The target is the bacterial sulfurtransferase TusA.

Target sequence: MADQTLDTKGMNCPLPILKAKKALRSVPTGGTLEVLATDPGAVKDFAAFCRQTGNELLESNEHGGVYSFLIKHTA

Starting antibody Fv, numbered sequentially along each chain: VH: QVQLVQSGAEVKKPGSSVKVSCKASGGSSTYPVISWVRQAPGQGLEYLGWISYLSLYAKYNEKFKGRVTITADKSTSTAYMELSSLRSEDTAVYYCARSDNDEDDDSLYGPYWGQGTMVTVSS VL: DVVMTQSPLSLPVTLGQPASISCRSSQSLVDIDGDNLLYWFQQRPGQSPRRLIYKASNRASGVPDRFSGSGSGTDFTLKISRVEAEDVGVYYCMQSKHFPFTFGQGTKLEIK

Predicted starting complex, target first:
């Protein structure tokens, strides 16, 4: 289970990324953040976000039009 | 501050294509979004689409039915909008606009606008 | 597409007097965090648009405090407490809740 869940369903790029960046500040190093989104652009955005920031993207799933991302705070 | 400088005015014939550039200079942003908006003479504003510099994912207004393509080159900080199969009603000023979204500030749309590029479609 | 309807479309105002512009959306602009994804832009003659208000009520940096925004859901208002000569131009509302993002028709503010 994630240490925090951030719900960004219905938000358009780049709002999910900005919200996730902010939420990670309150997740301890080694902890996890789950992000929910409905913008299909979020899939590529979160992959690029994790690569750029050094945080680890543990899961990237889609179910019923909802994308879920599990991010480990490593940076 | 970010400055957005667009390519110069263009005169095109119906059926051809136009590619407008938008180069950003000054400032830095790790998550910029570039929007494209047009304004026909004496008319209001119409949204074409956007591109994320982070992922290069682009999203388009379906009104244009695949005639618009938005791309970007991160190494030159330049975004491009190409409109194909031009019609006389595509005559407009085309603007790029960039978000300012690196901080906890969620003021997403429109702090920076290019000067506009006039595209005239005439036979 | 979400239809954004501005009223009035033409707004002649005496210098120093207040002005008010209405914007109505065909769908709610409230996001899951409770923010209203509604923006106001000013376009002076011959210029690019300039952002005035973001998220319905937040004044953008460098915008004079005589400009204020209010409203929620589907009904929004831009107010200018005392119109100055430099306020001449066209004002647009824009929504960013539903793609494609859409603008109102514009309100042309003129000094009478």
């Amino acid at each position: 289970m994630a240490d925090q869940t951030l719900d960004t369903k219905g938000m358009n790029c780049p709002l999910p990324i900005l919200k996730a960046k902010k939420a990670l500040r309150s997740v301890p190093t080694g902890g996890t953040l789950e992000v929910l989104a409905t913008d299909p652009g979020a899939v590529k955005d979160f992959a690029a976000f994790c690569r750029q920031t050094g945080n680890e993207l543990l899961e990237s799933n889609e179910h019923g039009g909802v994308y879920s991302f599990l991010i480990k705070h490593t940076a | 501050q970010v400055q957005l400088v667009q390519s110069g005015a263009e005169v095109k014939k119906p059926g051809s294509s136009v590619k407008v550039s938008c180069k950003a200079s000054g400032g830095s942003s790790t998550y910029p979004v570039i929007s494209w908006v047009r304004q026909a003479p004496g008319q209001g504003l119409e949204y074409l689409g956007w591109i994320s510099y982070l992922s290069l994912y682009a999203k388009y207004n379906e009104k244009f039915k695949g005639r618009v393509t938005i791309t970007a080159d991160k190494s030159t900080s330049t975004a491009y909008m190409e409109l194909s199969s031009l019609r006389s009603e595509d005559t407009a000023v085309y603007y790029c606009a960039r978000s300012d979204n690196d901080e906890d500030d969620d003021s997403l749309y429109g702090p920076y606008w290019g000067q506009g590029t006039m595209v005239t479609v005439s036979s | 597409d979400v239809v954004m309807t501005q009223s009035p479309l033409s707004l002649p105002v005496t210098l120093g007097q207040p002005a008010s512009i209405s914007c109505r959306s065909s769908q709610s602009l409230v996001d899951i965090d409770g923010d209203n994804l509604l923006y106001w832009f000013q376009q002076r003659p011959g210029q690019s648009p300039r952002r005035l208000i973001y998220k319905a009520s937040n004044r953008a940096s460098g915008v004079p405090d005589r400009f204020s925004g209010s409203g929620s859901g589907t009904d929004f208002t831009l107010k200018i407490s005392r119109v100055e000569a430099e306020d001449v131009g066209v004002y647009y509302c824009m929504q960013s809740k539903h793609f494609p993002f859409t603008f109102g028709q514009g309100t042309k503010l003129e000094i009478k």

All structures and effects on binding here are computed by a prediction model, not measured.

## Candidate 1: CDR-H2

Under heavy S55Q and Y57F, predicted affinity falls sharply. Heavy Ser55 originally sits against target Lys44 and hydrogen-bonds to Asp45, while heavy Tyr57 rests on target Gly41. The mutant cannot be placed reliably. Glutamine may be too long for the serine's niche, though the lost tyrosine hydroxyl could also matter.

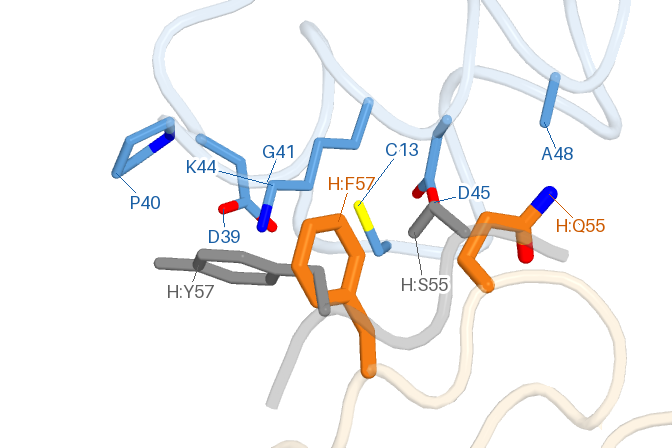
Heavy S55Q and Y57F near target Gly41, Lys44 and Asp45, with old side chains gray, new ones orange and target residues blue. The close-ups each come from a single predicted structure, whose polar contacts are dashed; the text goes by what most predictions agree on, which may be fewer bonds.

## Candidate 2: CDR-H2 and CDR-H3

Consider heavy W50V with N101Y, which improves predicted binding. Valine gives up the tryptophan's contact with target Cys13, but heavy Tyr101 covers target Pro14 and Leu18, where asparagine reached only Leu18. Heavy Leu108 and Tyr109 lose their contacts. An aromatic ring on this nonpolar patch may outweigh the losses, but neither mutation is tested alone. Both are carried forward.

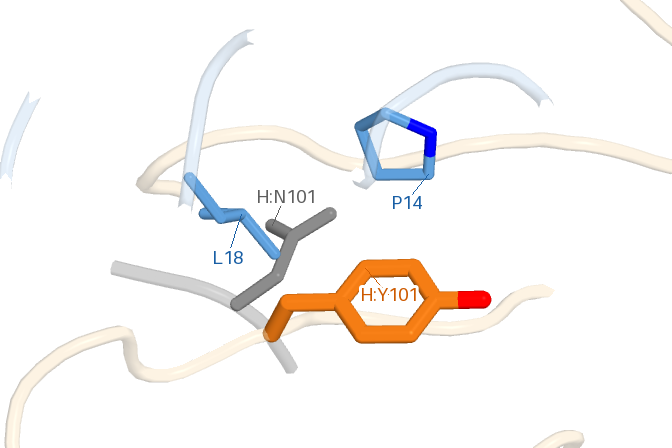
Heavy N101Y beside target Pro14 and Leu18.

## Candidate 3: CDR-H2 and CDR-H3

Grafting heavy S55R and D104Q onto the best design so far greatly loosens its modelled grip. The mutations remove the serine that bonds to target Asp45 and the aspartate that pairs with target Arg25, and no dependable pose emerges. Arginine might seem to suit Asp45, but it is probably too bulky here.

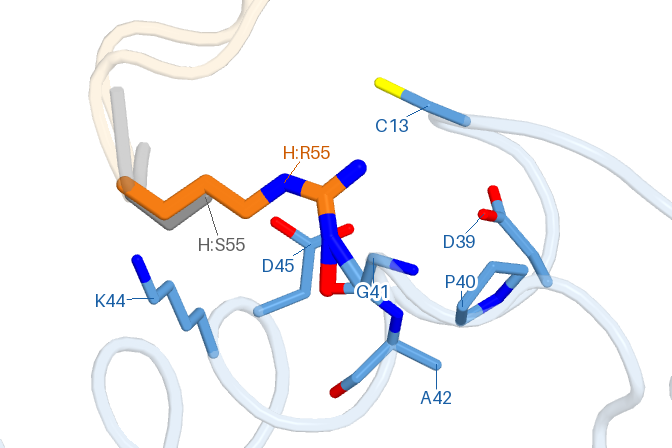
Heavy S55R near target Gly41, Lys44 and Asp45.

## Candidate 4: CDR-L1

The predicted outcome of light L37Q is better engagement of the target. The leucine makes no consistent contact and the glutamine only grazes target Leu15, so direct contacts do little to explain the gain. The mutation is kept.

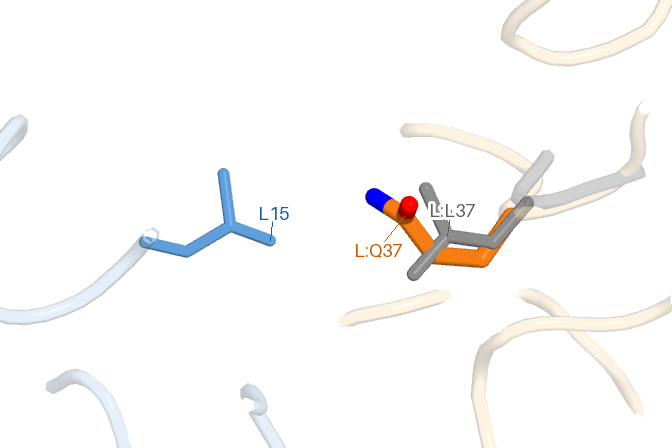
Light L37Q beside target Leu15.

## Candidate 5: CDR-H1 and CDR-H3

Introduce heavy V33Y and Y101L and you get no real shift in predicted binding. Heavy Tyr33 keeps valine's contact with target Pro14, adding Cys13 and a hydrogen bond to Asp45. Heavy Leu101 spreads beyond target Leu18 to Pro14 and Ile17, and its backbone bonds to Lys21. Losses elsewhere, including the salt bridge from heavy Glu103 to target Lys21, may cancel these gains. Neither mutation is kept.

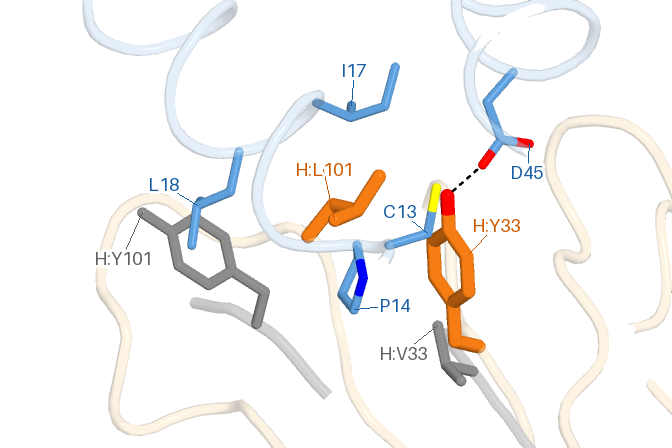
Heavy V33Y and Y101L among target Cys13, Pro14, Ile17, Leu18 and Asp45.

## Candidate 6: CDR-H2

Under heavy Y57D, computed affinity moves downward. The tyrosine lies across target Pro40, Gly41 and Lys44 at the start of a helix, whereas aspartate reaches only Lys44. A broad ring appears to serve this surface better than a short acid, even with a lysine nearby.

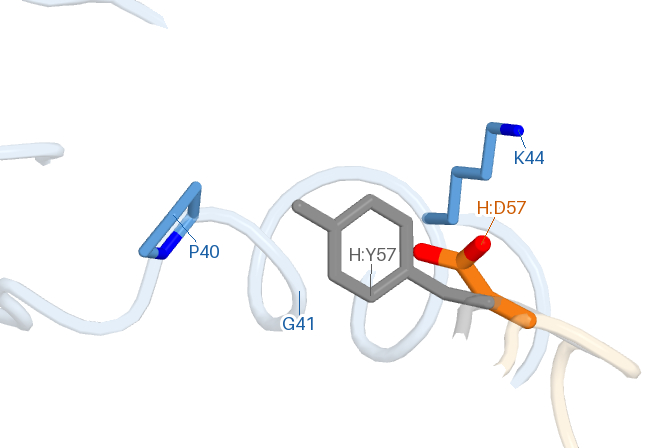
Heavy Y57D beside target Pro40, Gly41 and Lys44.

## Candidate 7: CDR-L1 and CDR-L3

Consider light I32Y with F99H, which is expected to worsen binding. Light Tyr32 retains isoleucine's contact with target Asp7 and adds Lys9, while light His99 loses phenylalanine's faint touch on target Asn12. The salt bridge from heavy Asp106 to target Lys22 also disappears. The added packing seemingly fails to cover the costs.

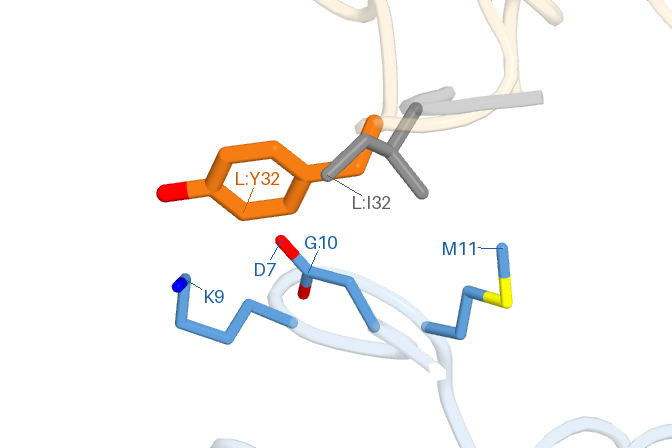
Light I32Y near target Asp7, Lys9, Gly10 and Met11.

## Candidate 8: CDR-H3

Grafting heavy D106Y onto the best design so far leaves its predicted grip about the same. The salt bridge to target Lys22 gives way to packing against Leu18 and Lys22, with hydrogen bonds to their backbones. The trade looks even, and the aspartate stays.

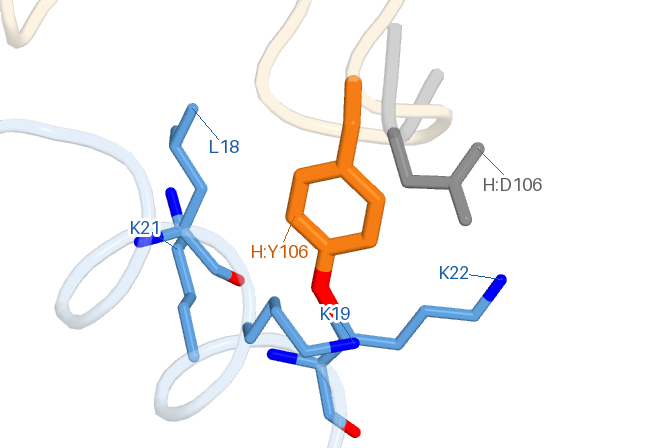
Heavy D106Y beside target Leu18 and Lys22.

## Candidate 9: CDR-H3 and CDR-L3

The outcome of heavy E103W with light K97T is a large loss in modelled binding. Tryptophan leans on target Lys21 and Phe49, but forfeits glutamate's salt bridge to Lys21 and backbone bond to Arg25. Light Thr97 only brushes target Gly10 and Asn12, losing the backbone bond to Asn12. Heavy Asp106 also parts from target Lys22. Packing is probably a poor substitute for these polar links.

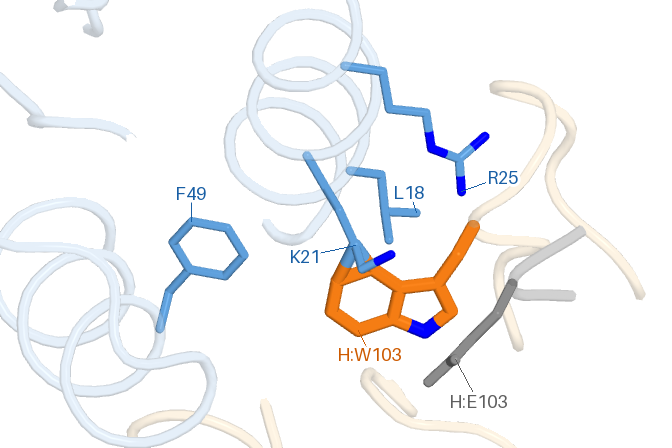
Heavy E103W near target Lys21, Arg25 and Phe49.

## Candidate 10: CDR-H3 and CDR-L1

Introduce heavy D106Q and light I32W and you get a decline in predicted binding. Glutamine exchanges the salt bridge with target Lys22 for a hydrogen bond to Lys19. Tryptophan leaves target Asp7 for Gly10, Met11 and Lys19, and light Asp33 loses its contact with Met11. The large ring may be displacing its neighbor.

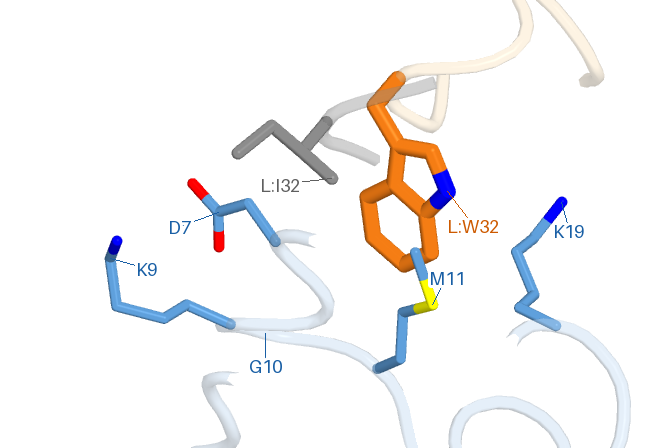
Light I32W among target Asp7, Gly10, Met11 and Lys19.

## Candidate 11: CDR-H3

Under heavy L108T and P111A, predicted affinity moves upward. Neither position holds a lasting contact before or after. However, heavy Tyr109 regains its hydrogen bond to the backbone of target Cys13, while heavy Asp106 loses its salt bridge. The effect is likely indirect, perhaps because the loop settles differently without a rigid proline and a bulky leucine. Both mutations are carried forward.

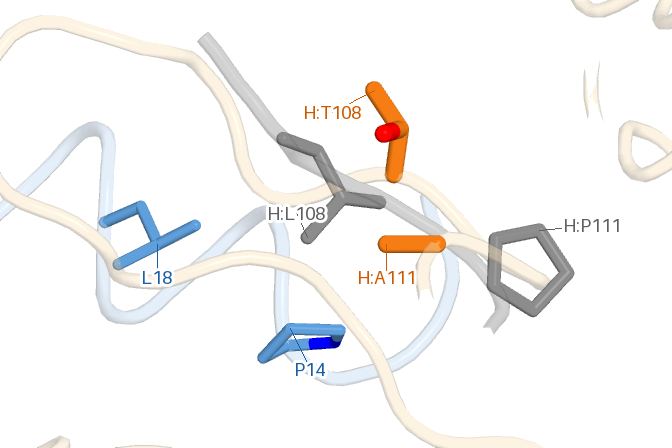
Heavy L108T and P111A, shown with target Pro14 and Leu18.

## Candidate 12: CDR-H3

Consider heavy D102M with Y109L, which weakens computed binding. Methionine loses aspartate's marginal contact with target Leu18 and Lys21, and leucine has no hydroxyl to offer the backbone of target Cys13. A salt bridge gained between heavy Asp104 and target Arg25 apparently does not compensate.

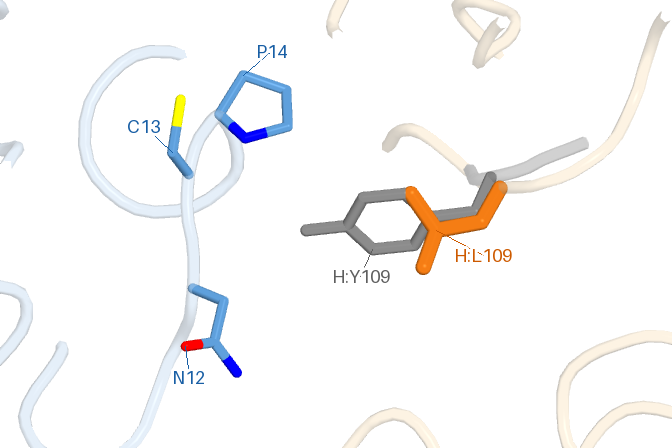
Heavy Y109L near target Asn12, Cys13 and Pro14.

## Candidate 13: CDR-H2 and CDR-H3

Grafting heavy K59S and Y109L onto the best design so far severely loosens its predicted hold. The bond to target Cys13 goes again, and serine cannot reproduce lysine's hydrogen bond to target Asn12 or salt bridge to Asp39. The steeper fall than in candidate 12 suggests that heavy Lys59 matters, although it is never changed alone.

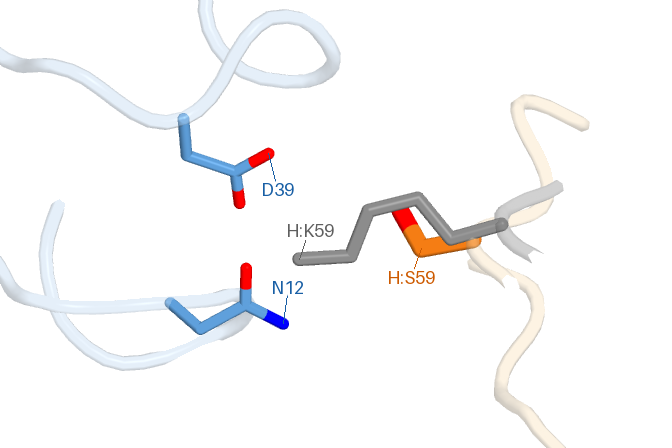
Heavy K59S beside target Asn12 and Asp39.

## Candidate 14: CDR-H1

The expected outcome of heavy Y31S is weaker engagement of the target. The tyrosine nestles among target Ile17, Leu18, Lys21 and Phe49, spanning two helices, and serine keeps none of these contacts. This largely nonpolar patch seems to need a large side chain.

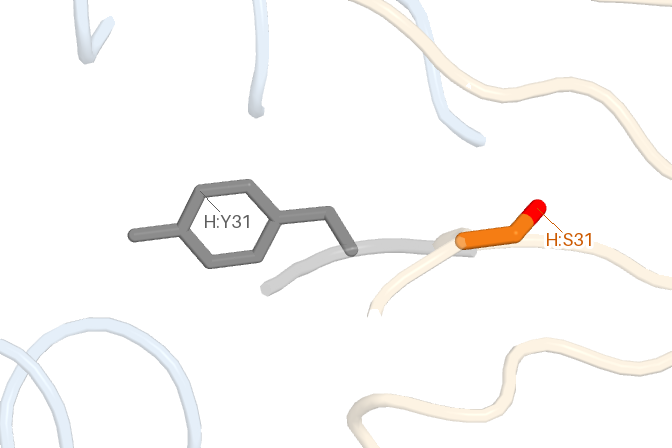
Heavy Y31S, with the old binder laid onto the new pose and no target residue close enough to draw.

## Candidate 15: CDR-H2

Introduce heavy L54S and modelled binding declines. Leucine fits against target Ile17, Asp45, Ala48 and Phe49, while serine merely skims Asp45, Ala48 and Gln52. The likely cost is lost hydrophobic burial between the same two helices.

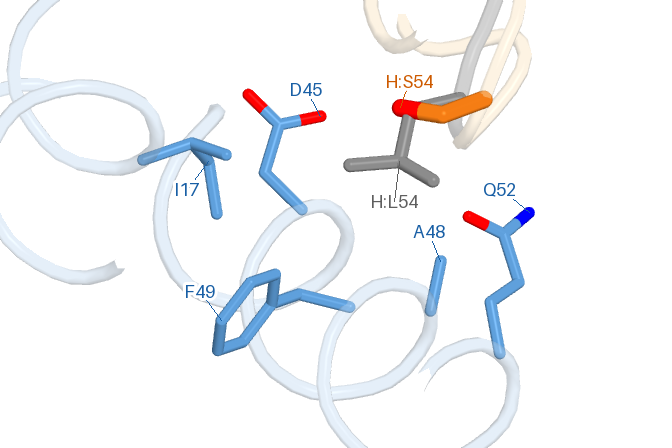
Heavy L54S among target Ile17, Asp45, Ala48, Phe49 and Gln52.

## Candidate 16: CDR-L3

Under light H98S, predicted affinity hardly moves. Histidine and serine each make only glancing contact with target Asn12, so this side chain probably contributes little. The histidine stays.

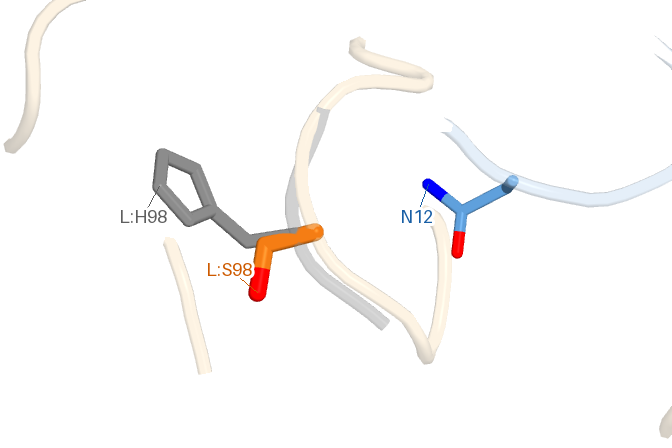
Light H98S beside target Asn12.

## Candidate 17: CDR-H2 and CDR-H3

Consider heavy S55K with D102Y, which makes predicted binding far worse. Heavy Asp102 was only weakly in touch with target Leu18 and Lys21, whereas heavy Ser55 bonded to target Asp45. As with glutamine and arginine at heavy position 55, the pose becomes uncertain. The pattern suggests a site too tight for long side chains, though each case includes a second mutation.

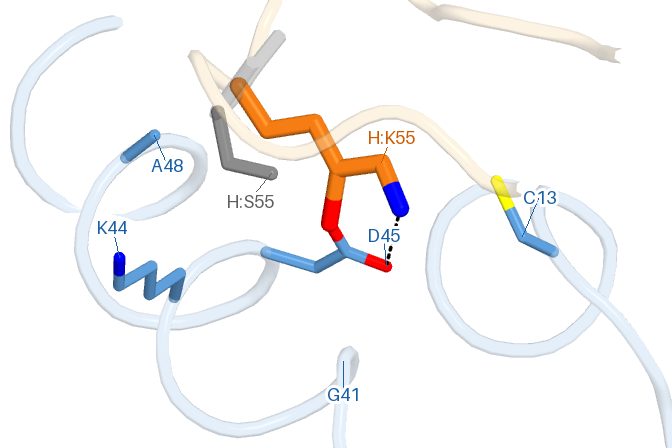
Heavy S55K near target Gly41, Lys44, Asp45 and Ala48.

## Candidate 18: CDR-H2

Grafting heavy L54D and Y57N onto the best design so far loosens its computed grip. The pose shifts, and aspartate leaves leucine's nonpolar site to pair with target Lys21, its backbone bonding to Gln52. Asparagine bonds to target Lys44 and Asp45 but abandons Pro40 and Gly41. Heavy Tyr31 also slips off target Ile17 and Phe49. The new polar links seem not to repay the lost packing.

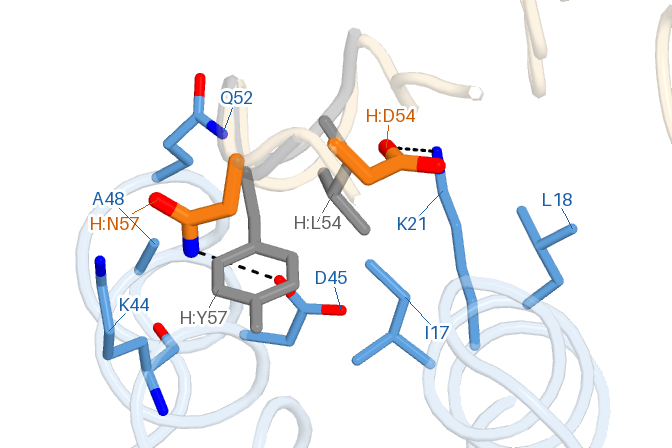
Heavy L54D and Y57N near target Lys21, Lys44, Asp45 and Gln52, with the old binder laid onto the new pose.

## The best design

Candidate 11 is the best overall, with predicted binding far better than the start. It carries heavy W50V, N101Y, L108T and P111A, together with light L37Q.

Final sequence: VH: QVQLVQSGAEVKKPGSSVKVSCKASGGSSTYPVISWVRQAPGQGLEYLGVISYLSLYAKYNEKFKGRVTITADKSTSTAYMELSSLRSEDTAVYYCARSDYDEDDDSTYGAYWGQGTMVTVSS VL: DVVMTQSPLSLPVTLGQPASISCRSSQSLVDIDGDNQLYWFQQRPGQSPRRLIYKASNRASGVPDRFSGSGSGTDFTLKISRVEAEDVGVYYCMQSKHFPFTFGQGTKLEIK

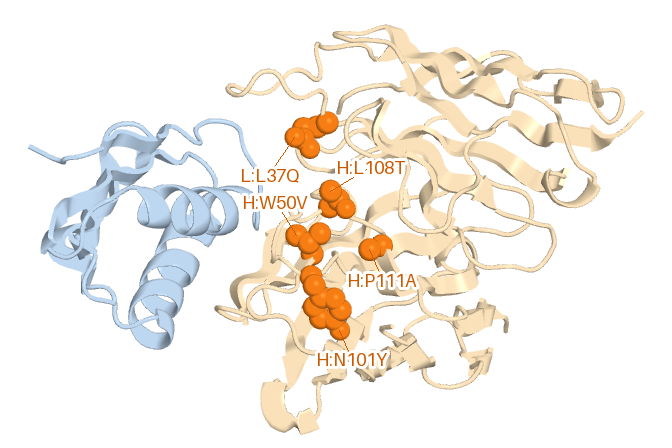
The whole final complex, with the target pale blue, the binder pale orange and side chains that differ from the start as orange spheres.

## What TusA wants from a binder

The predictions favor large nonpolar or aromatic side chains against the target's helices: heavy Tyr31 and Leu54 around target Ile17 and Phe49, and heavy Tyr57 over target Pro40 and Gly41. Single mutations support each of these.

Paired mutations suggest that well-placed polar groups matter too. These are a small hydroxyl at heavy 55 for target Asp45, a positive charge at heavy 59 for target Asp39, and a tyrosine at heavy 109 for the backbone of target Cys13. In the final model, the backbones of light Ser96 and Lys97 also hold target Asn12, and light Asp33 pairs with target Lys19. Positions with little direct contact, such as light 37 and the heavy 108 and 111 pair, can still raise predicted affinity.

The predictions disfavor short polar residues at heavy 31, 54 and 57. Less certainly, they also argue against long side chains at heavy 55, bulky aromatics at light 32, and giving up polar links at heavy 103 and light 97 together.